Redesigning a minibinder against an OB-fold domain, one mutant at a time

Target, an OB-fold domain-containing protein from Pseudomonadota: MTDELISKAPPDELFELATDAWTEPYWNAAREHRLVMPRCTDCGKAREIGAPFCHHCQSQGIEWVQASGKAKIYSYTVVRFALIEAMKECVPYVPAVIQLDDFQDNKLISNVVGVALSDITIGSSVELIWHDRADGVSLPRFTLSKNKKD
Starting binder, a 76-residue minibinder: GFYAIVYFDDPDEPPIIFKGRKRERLEDGSLRVIVAPDDDPEFVLFEIHFPADFDDEDLLRFAIDEDLTISVVFER

The site on the target centers on a strand, Tyr74 to Val79, that continues into a loop holding Arg80, Phe81 and Leu83. Around it lie Leu14 and Met87 from helices, Tyr93, Pro95 to Val97, Ile109 and Ile122. Most of this surface is nonpolar or aromatic, with Arg80 as the charged exception.

The binder's strand 4 pairs with the target strand: the backbones of Leu45, Glu47 and His49 hydrogen-bond with the target's Arg80, Val78 and Tyr76. Binder Phe46 fills in against Thr77, Val79 and Leu83, while strand 5 adds Phe62 on Thr77 and Ile64 on Val79 and Tyr93.

Structures and outcomes alike are computed, read from a structure prediction model's confidence in the interface, and nothing here is measured. Each mutant is built on the incumbent, the best design so far, and replaces it only if predicted to be better. Each carries two substitutions, so their separate effects stay uncertain.

The first mutant is p.Glu47Pro/p.Ile70Leu. Glu47, in strand 4, pairs through its backbone with the target's Val78; Ile70, in strand 6, has no steady target contact. Checked in silico, the mutant looks like a severe binder downgrade, and the incumbent stays. The model no longer places the binder confidently, so there are no new contacts to read. Proline fits poorly in a paired strand, which is a likely reason.

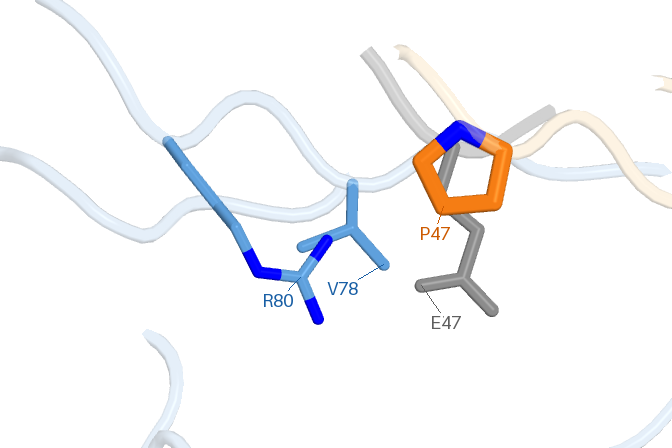
Close-up of p.Glu47Pro near the target's Val78 and Arg80, with the old side chain gray, the new one orange and target residues blue. Throughout, dashed lines are the polar contacts of just the one model drawn; only those that persist from model to model count as bonds in the text.

The next mutant is p.Pro51Lys/p.Asp67Tyr, both in loops. Pro51 rests on the target's Tyr74, and Asp67 only grazes Ile84. Predicted binding stays put, and so does the incumbent. Lys51 now leans on Ile122, while Tyr67 reaches Leu14, Ile84 and Met87. Binder Asp65 gains a hydrogen bond to Tyr93, but Phe62 loses Thr77. The gains and losses may simply offset.

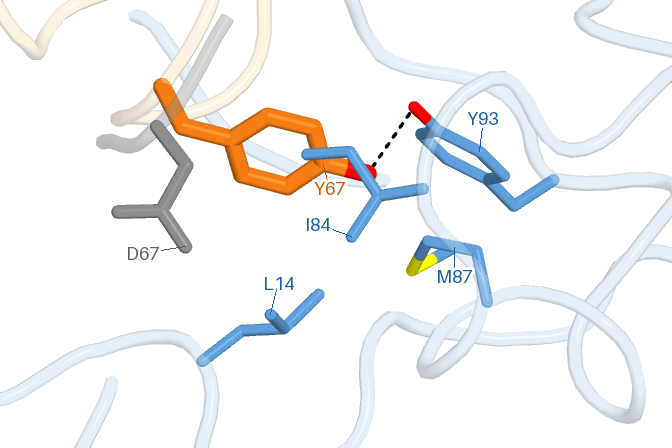
Close-up of p.Asp67Tyr with the target's Leu14, Ile84, Met87 and Tyr93.

Now p.Phe8Tyr/p.Ala63Phe. Phe8, in strand 1, has no steady target contact; Ala63, in strand 5, lightly touches the target's Pro95 and Ile109. With both substitutions, the binder is predicted to hold the target just as firmly, and the incumbent remains. Tyr8 grazes Ile84, Phe63 covers Ile109, and the backbone of Ile64 hydrogen-bonds to Tyr93. Why these additions bring no predicted gain isn't clear from the contacts.

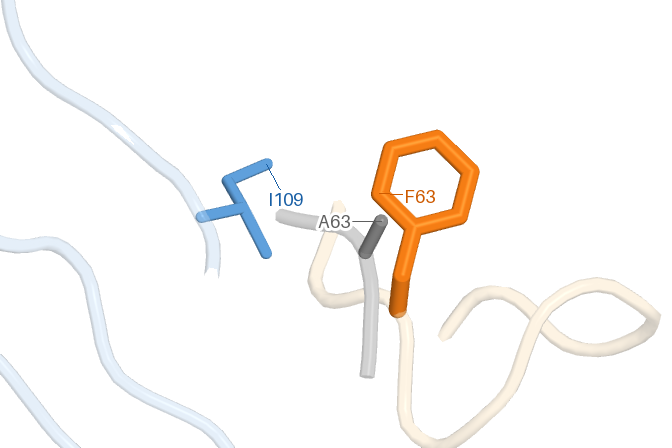
Close-up of p.Ala63Phe beside the target's Ile109.

The mutant p.Asp67Asn/p.Leu68Met changes a loop residue that grazes the target's Ile84 and a strand 6 residue with no steady contact. It isn't predicted to move binding to the target, so the incumbent stays. Asn67 still grazes Ile84, Met68 settles against Leu83, and Asp65 hydrogen-bonds to Tyr93. Leucine and methionine are both nonpolar and similar in size, which may be why little changes.

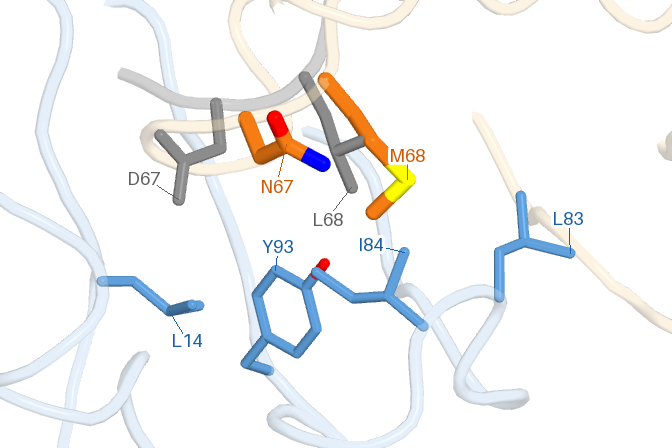
Close-up of p.Leu68Met and p.Asp67Asn with the target's Leu14, Leu83, Ile84 and Tyr93.

In strand 4, p.Phe46Asp/p.Glu47Ser replaces the phenylalanine that packs against the target's Thr77, Val79 and Leu83, along with the neighbor whose backbone pairs with Val78. Standing against the incumbent, the mutant is predicted to underperform it by a wide margin, and isn't carried forward. Again the model finds no trustworthy placement. A negative charge at position 46 would probably sit badly against nonpolar Val79 and Leu83, though the part played by Ser47 can't be separated.

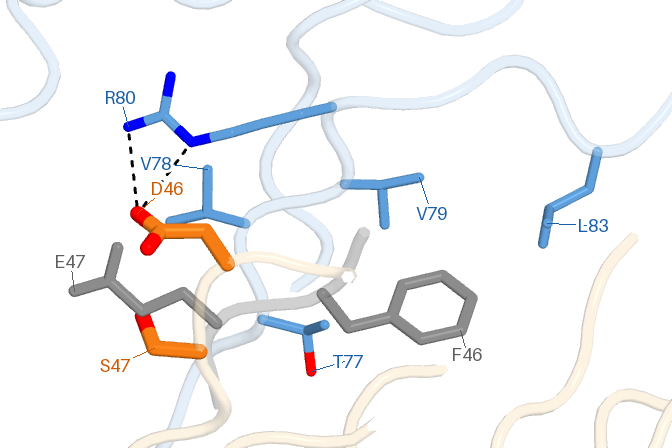
Close-up of p.Phe46Asp and p.Glu47Ser with the target's Thr77, Val78, Val79, Arg80 and Leu83.

The mutant p.Phe18Trp/p.Phe62Leu alters two aromatic residues: Phe18, in strand 2, brushes the target's Leu83, and Phe62, in strand 5, packs against Thr77. Following these substitutions, predicted binding is unaltered, and the incumbent stands. Trp18 makes fuller contact with Leu83, but Leu62 has no steady contact. Ile64 shifts from Tyr93 to Ile109, and Asp65 both packs against and hydrogen-bonds to Tyr93. The new contacts may make up for the lost one.

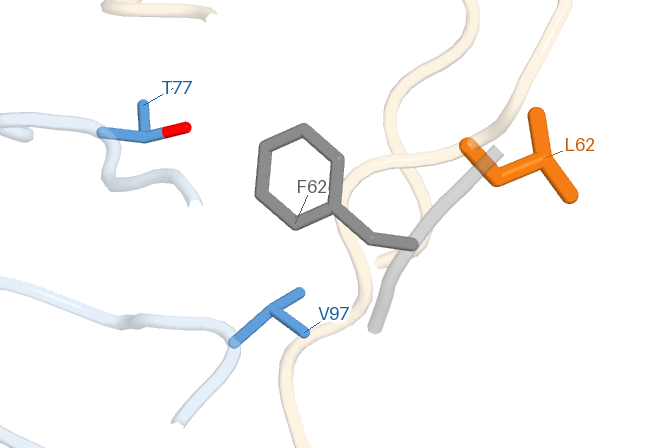
Close-up of p.Phe62Leu near the target's Thr77 and Val97.

Next comes p.Phe43Leu/p.Asp67Gly, in two loops. Phe43 lies against the target's Phe81, and Asp67 grazes Ile84. Checked in silico, the mutant looks like a wash, and the incumbent stays. Leu43 still covers Phe81, while Gly67 has no steady contact. Leucine is nonpolar like phenylalanine, which probably lets it serve here.

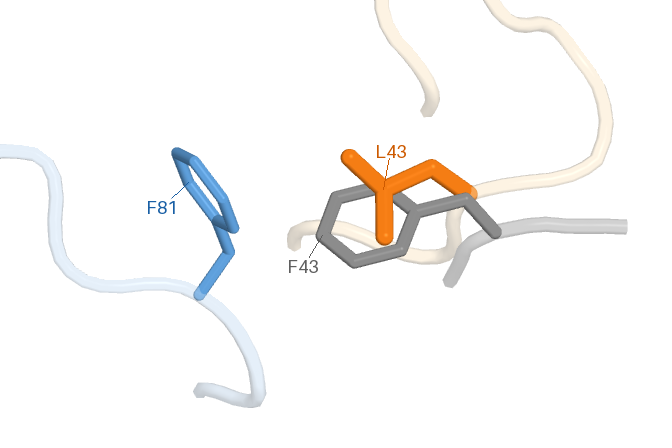
Close-up of p.Phe43Leu against the target's Phe81.

Back in strand 4, the mutant is p.Glu47Ile/p.Phe50Leu. Glu47 pairs by backbone with the target's Val78, and Phe50 lightly touches Ser75 and Ile122. Predicted binding stays put, and the incumbent is kept. Ile47 retains the backbone pairing and also packs against Arg80; Leu50 has the same light touches as before. Phe46, however, loses Thr77. The preserved pairing may help explain the level result.

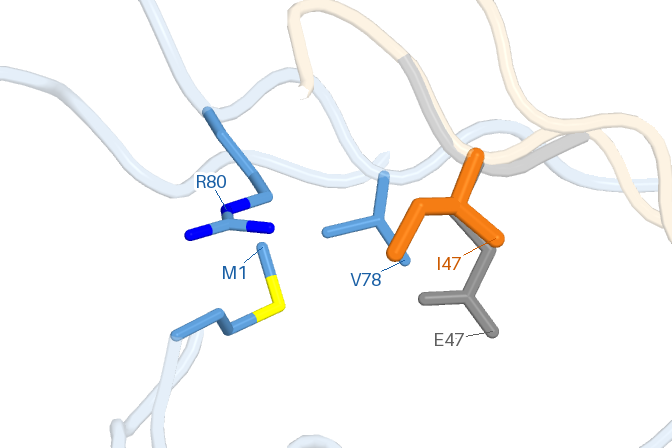
Close-up of p.Glu47Ile with the target's Met1, Val78 and Arg80.

The mutant p.Ser30Asn/p.Phe54Val changes Ser30, a strand 3 residue resting on the target's Ile122, and Phe54, a loop residue with no steady contact. With both, the binder is predicted to hold the target more firmly, and this mutant becomes the incumbent. Asn30 keeps Ile122 and Val54 still touches nothing steadily. The additions lie elsewhere: Phe62 reaches Tyr76 and Val97, and Asp65 hydrogen-bonds to Tyr93. The contacts don't show how the two substitutions bring this about.

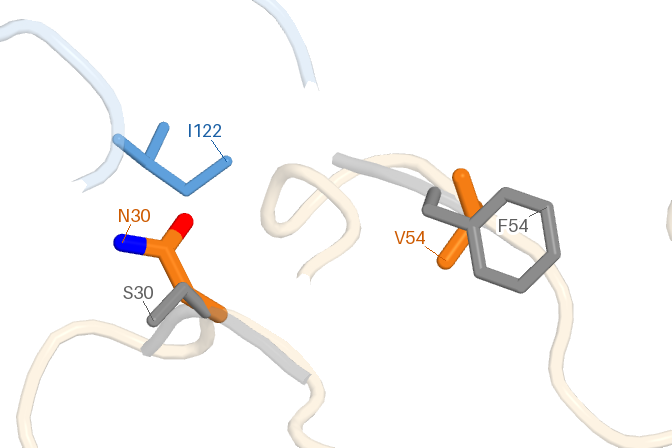
Close-up of p.Ser30Asn and p.Phe54Val with the target's Ile122.

On this new background comes p.Leu45Ala/p.Ile64Thr. Leu45, in strand 4, pairs by backbone with the target's Arg80 and packs against Phe81; Ile64, in strand 5, lies on Tyr93 and Pro95. The mutant is predicted to improve binding to the target, and it becomes the incumbent. Ala45 keeps those contacts and adds a backbone hydrogen bond with Phe81. Phe18 and Pro37 now also cover Phe81, and Leu68 meets Leu83. On the other side, Thr64 merely grazes Ile109 and Val44 loses Arg80. The smaller alanine may leave neighbors more room around Phe81, but the pair shares the credit.

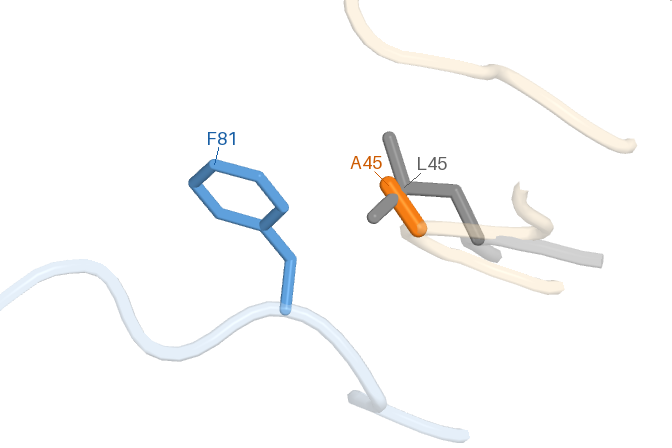
Close-up of p.Leu45Ala beside the target's Phe81.

The same position changes again in p.Ala45Ser/p.Leu68Tyr. Ala45 has its backbone bonds with the target's Arg80 and Phe81 and its packing on Phe81; Leu68, in strand 6, sits against Leu14 and Leu83. Standing against the incumbent, this mutant is predicted to underperform it by a wide margin, and is dropped. Ser45 loses the backbone bond with Phe81 but keeps its other contacts. Tyr68 holds Leu83 and hydrogen-bonds to Tyr93, yet gives up Leu14. The lost contacts may outweigh the added bond.

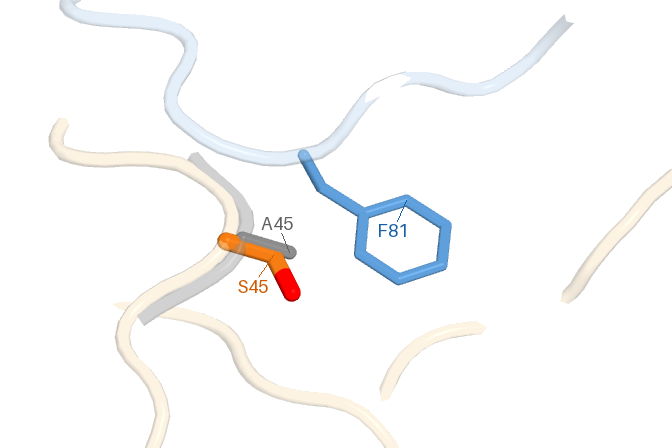
Close-up of p.Ala45Ser beside the target's Phe81.

The mutant p.Thr64Leu/p.Leu68Met changes strands 5 and 6. Thr64 only grazes the target's Ile109, while Leu68 packs against Leu14 and Leu83. Following these substitutions, predicted binding is greatly enhanced, and the mutant becomes the incumbent. Leu64 now packs against Thr77 and Pro95, and Met68 keeps both of its leucines. A larger nonpolar side chain at position 64 probably suits Pro95 better than threonine does, though Met68 may contribute too.

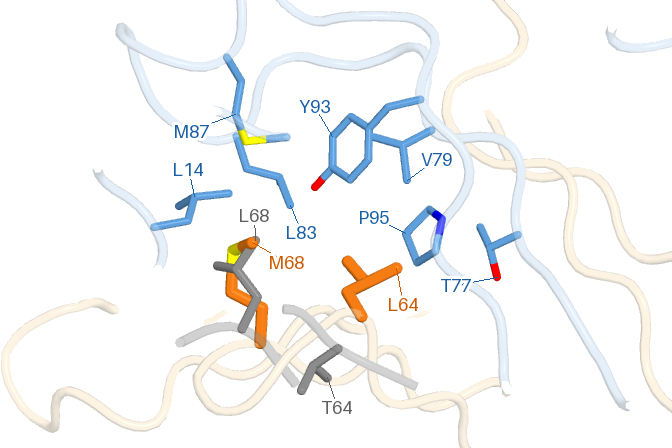
Close-up of p.Thr64Leu and p.Leu68Met with the target's Leu14, Thr77, Val79, Leu83, Met87, Tyr93 and Pro95.

In strand 4, p.Ala45Val/p.Glu47Asn alters two residues that pair by backbone, Ala45 with the target's Arg80 and Phe81, and Glu47 with Val78. Ala45 also packs on Phe81. Checked in silico, the mutant looks like a severe binder downgrade, and the incumbent stays. Val45 loses the backbone bond with Phe81, though Asn47 keeps its own with Val78. Phe18 and Pro37 come away from Phe81, and Phe43 from Arg80, while Phe62 gains Ala96 and Ala63 gains Ile109. The weakened hold on Phe81 is a plausible reason.

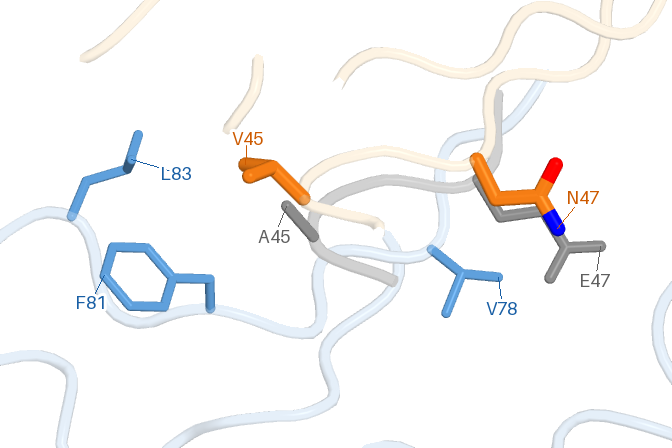
Close-up of p.Ala45Val and p.Glu47Asn with the target's Val78, Phe81 and Leu83.

Next is p.Phe43Trp/p.Phe50Tyr. Phe43, in a loop, packs against the target's Arg80 and Phe81; Phe50, in strand 4, grazes Ile122. Predicted binding goes down, and the incumbent is kept. Trp43 holds Phe81 but loses Arg80, and Tyr50 lightly touches Ser75 and Ile122. The loss of Arg80 may matter, but the contact changes are small.

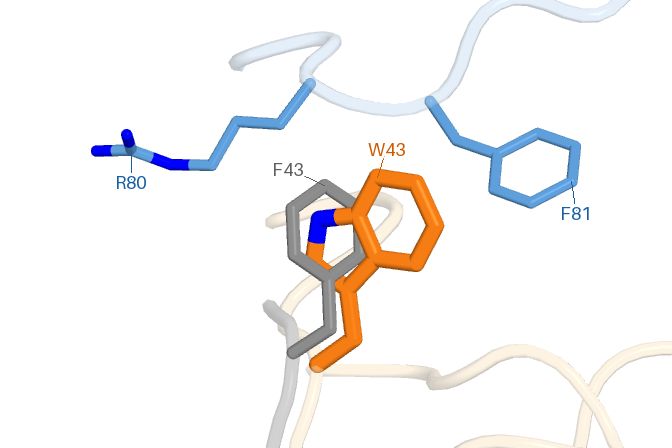
Close-up of p.Phe43Trp with the target's Arg80 and Phe81.

The mutant p.Phe18Val/p.Phe62Thr replaces two aromatics. Phe18 packs against the target's Phe81 and Leu83, and Phe62 now covers Ser75, Tyr76, Thr77, Pro95 and Val97. With both substitutions, the binder is predicted to hold the target far less firmly, and the incumbent stays. Val18 has no steady contact, and Thr62 keeps only a hydrogen bond to Ser75. Ala63 gains Ile109, but Phe43 loses Arg80, Ala45 its backbone bond with Phe81, and Met68 its contact with Leu14. The smaller side chains probably cover too little nonpolar surface.

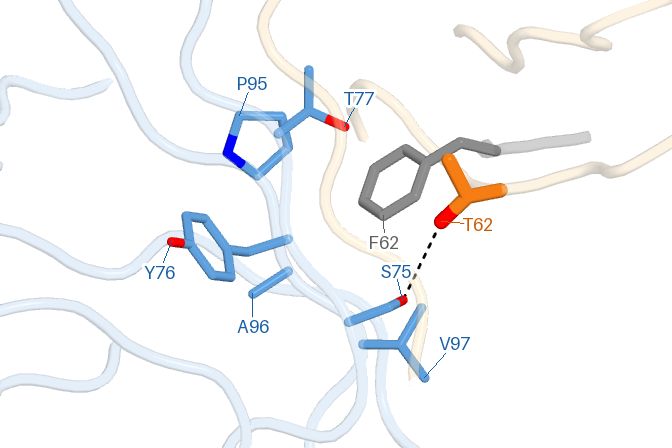
Close-up of p.Phe62Thr with the target's Ser75, Tyr76, Thr77, Pro95, Ala96 and Val97.

In strand 5, p.Ala63Glu/p.Leu64Met changes an alanine that grazes the target's Ile109 and a leucine packed against Thr77 and Pro95. The mutant isn't predicted to move binding to the target, so the incumbent stays. Glu63 makes fuller contact with Ile109, and Met64 keeps Pro95 while trading Thr77 for Val79. Methionine, also nonpolar, probably does much the same job as leucine.

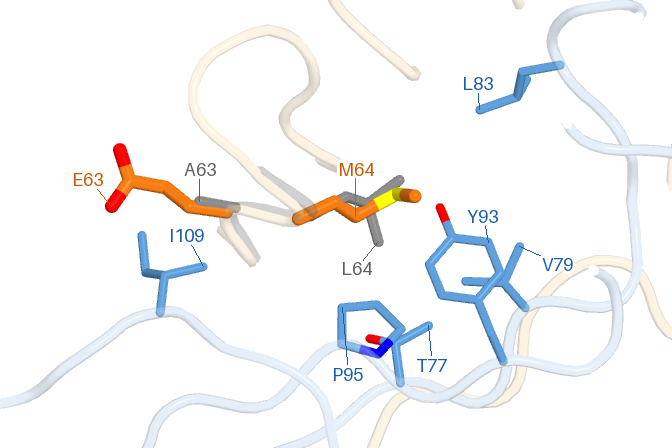
Close-up of p.Leu64Met and p.Ala63Glu with the target's Thr77, Val79, Leu83, Tyr93, Pro95 and Ile109.

The mutant p.Phe50Tyr/p.Phe62Tyr adds a hydroxyl at two places: Phe50, grazing the target's Ile122, and Phe62, with its broad packing from Ser75 to Thr77 and on Pro95 and Val97. Standing against the incumbent, it is predicted to underperform by a wide margin, and isn't carried forward. Tyr50 touches Ile122 as before. Tyr62 gains hydrogen bonds to Ser75 and to the backbone of Ser75 and Tyr76, but loses Pro95, as does Leu64. Pro51 gains Ile122. The added polarity may cost more than the new bonds return.

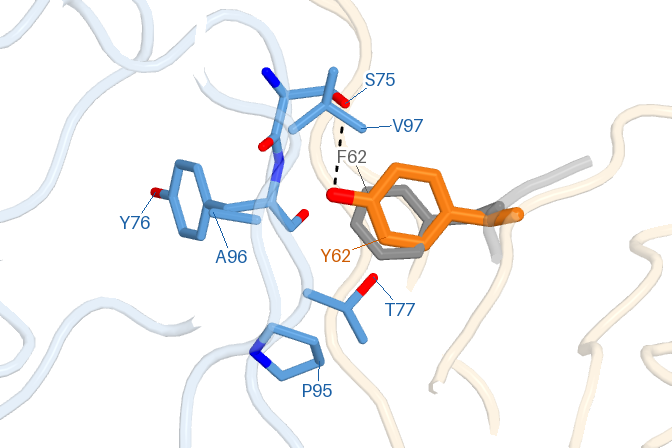
Close-up of p.Phe62Tyr with the target's Ser75, Tyr76, Thr77, Pro95, Ala96 and Val97.

Strand 4 changes once more in p.His49Asp/p.Phe50Val. His49 pairs by backbone with the target's Tyr76, makes a further hydrogen bond to it, and packs against it and Ile122; Phe50 grazes Ile122. Following these substitutions, predicted binding is reduced, and the incumbent stays. Asp49 keeps every one of those contacts, and Val50 lightly touches Ser75 and Ile122. Phe46 gains Phe81, Ala63 gains Ile109, and the backbone of Leu64 hydrogen-bonds to Tyr93. Phe62, though, loses Ser75, Tyr76 and Thr77, which may explain the drop.

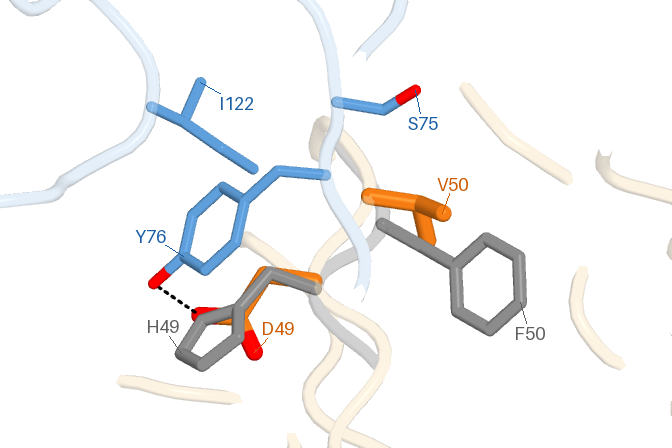
Close-up of p.His49Asp and p.Phe50Val with the target's Ser75, Tyr76 and Ile122.

Then p.Phe46Tyr/p.Phe62Asn. Phe46 packs against the target's Thr77, Val79 and Leu83, and Phe62 against Ser75, Tyr76, Thr77, Pro95 and Val97. Checked in silico, the mutant looks like a binder downgrade, and the incumbent stays. Tyr46 exchanges Leu83 for Phe81. Asn62 hydrogen-bonds to Ser75 and to the backbone of Tyr76 but no longer packs. The backbones of Ala63 and Leu64 gain hydrogen bonds to Thr77 and Tyr93, and Asp65 touches Pro10; meanwhile Leu64 loses Thr77 and Pro95, and Phe18 loses Leu83. Hydrogen bonds probably don't repay the lost nonpolar packing.

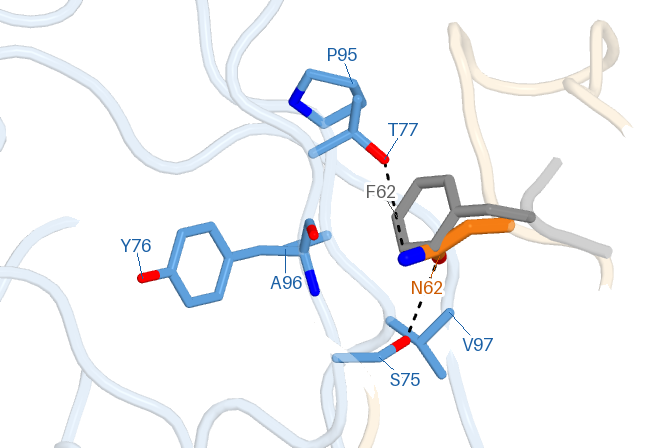
Close-up of p.Phe62Asn with the target's Ser75, Tyr76, Thr77, Pro95, Ala96 and Val97.

The overall best is therefore the p.Thr64Leu/p.Leu68Met mutant. Relative to the start it carries p.Ser30Asn/p.Leu45Ala/p.Phe54Val/p.Ile64Leu/p.Leu68Met, and it is predicted to bind far better, with a confidently modelled interface.

Final binder: GFYAIVYFDDPDEPPIIFKGRKRERLEDGNLRVIVAPDDDPEFVAFEIHFPADVDDEDLLRFALDEDMTISVVFER

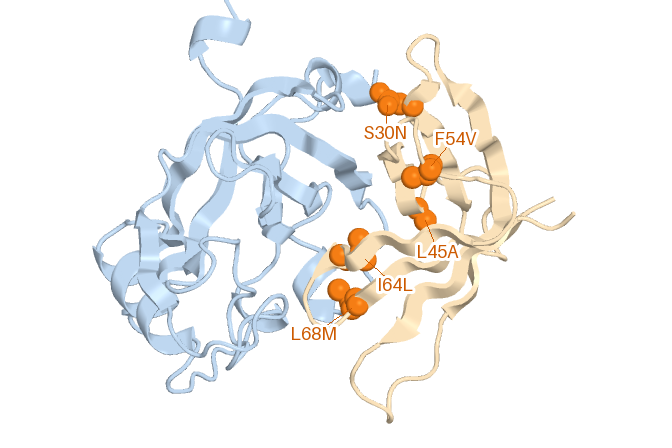
The whole final complex, target pale blue and binder pale orange, with the side chains that differ from the start as orange spheres.

What does this target want from a binder? The predictions favor a strand that pairs with Tyr76 to Arg80, flanked by nonpolar side chains. At position 45, alanine fares best: leucine, serine and valine all lack its second backbone bond, with Phe81, and the mutants with serine or valine fall far behind. Position 47 needs a residue that suits a strand. Isoleucine is tolerated, while proline, serine and asparagine all appear in mutants that do far worse, each with a partner that may share the blame.

Phenylalanine is the safest choice at 46 and 62. Aspartate or tyrosine at 46 accompanies a loss, as do threonine, tyrosine and asparagine at 62 once Phe62 is broadly packed; leucine at 62 is level only in the starting design, where that packing is slight. Position 64 favors leucine or methionine, facing Pro95, and position 68 a nonpolar leucine or methionine near Leu83. At 18, a large aromatic is favored over valine, and at 43 phenylalanine or leucine over tryptophan. His49 is best kept, though aspartate was tried only alongside a change at 50.

Positions 63 and 67 look tolerant, so they are poor places to seek large gains. Above all, the predictions advise against giving up nonpolar packing on Thr77, Pro95 and Val97 for a few hydrogen bonds, and against disturbing the contacts around Phe81. Because every mutant pairs two substitutions, these remain leanings, best tested one substitution at a time.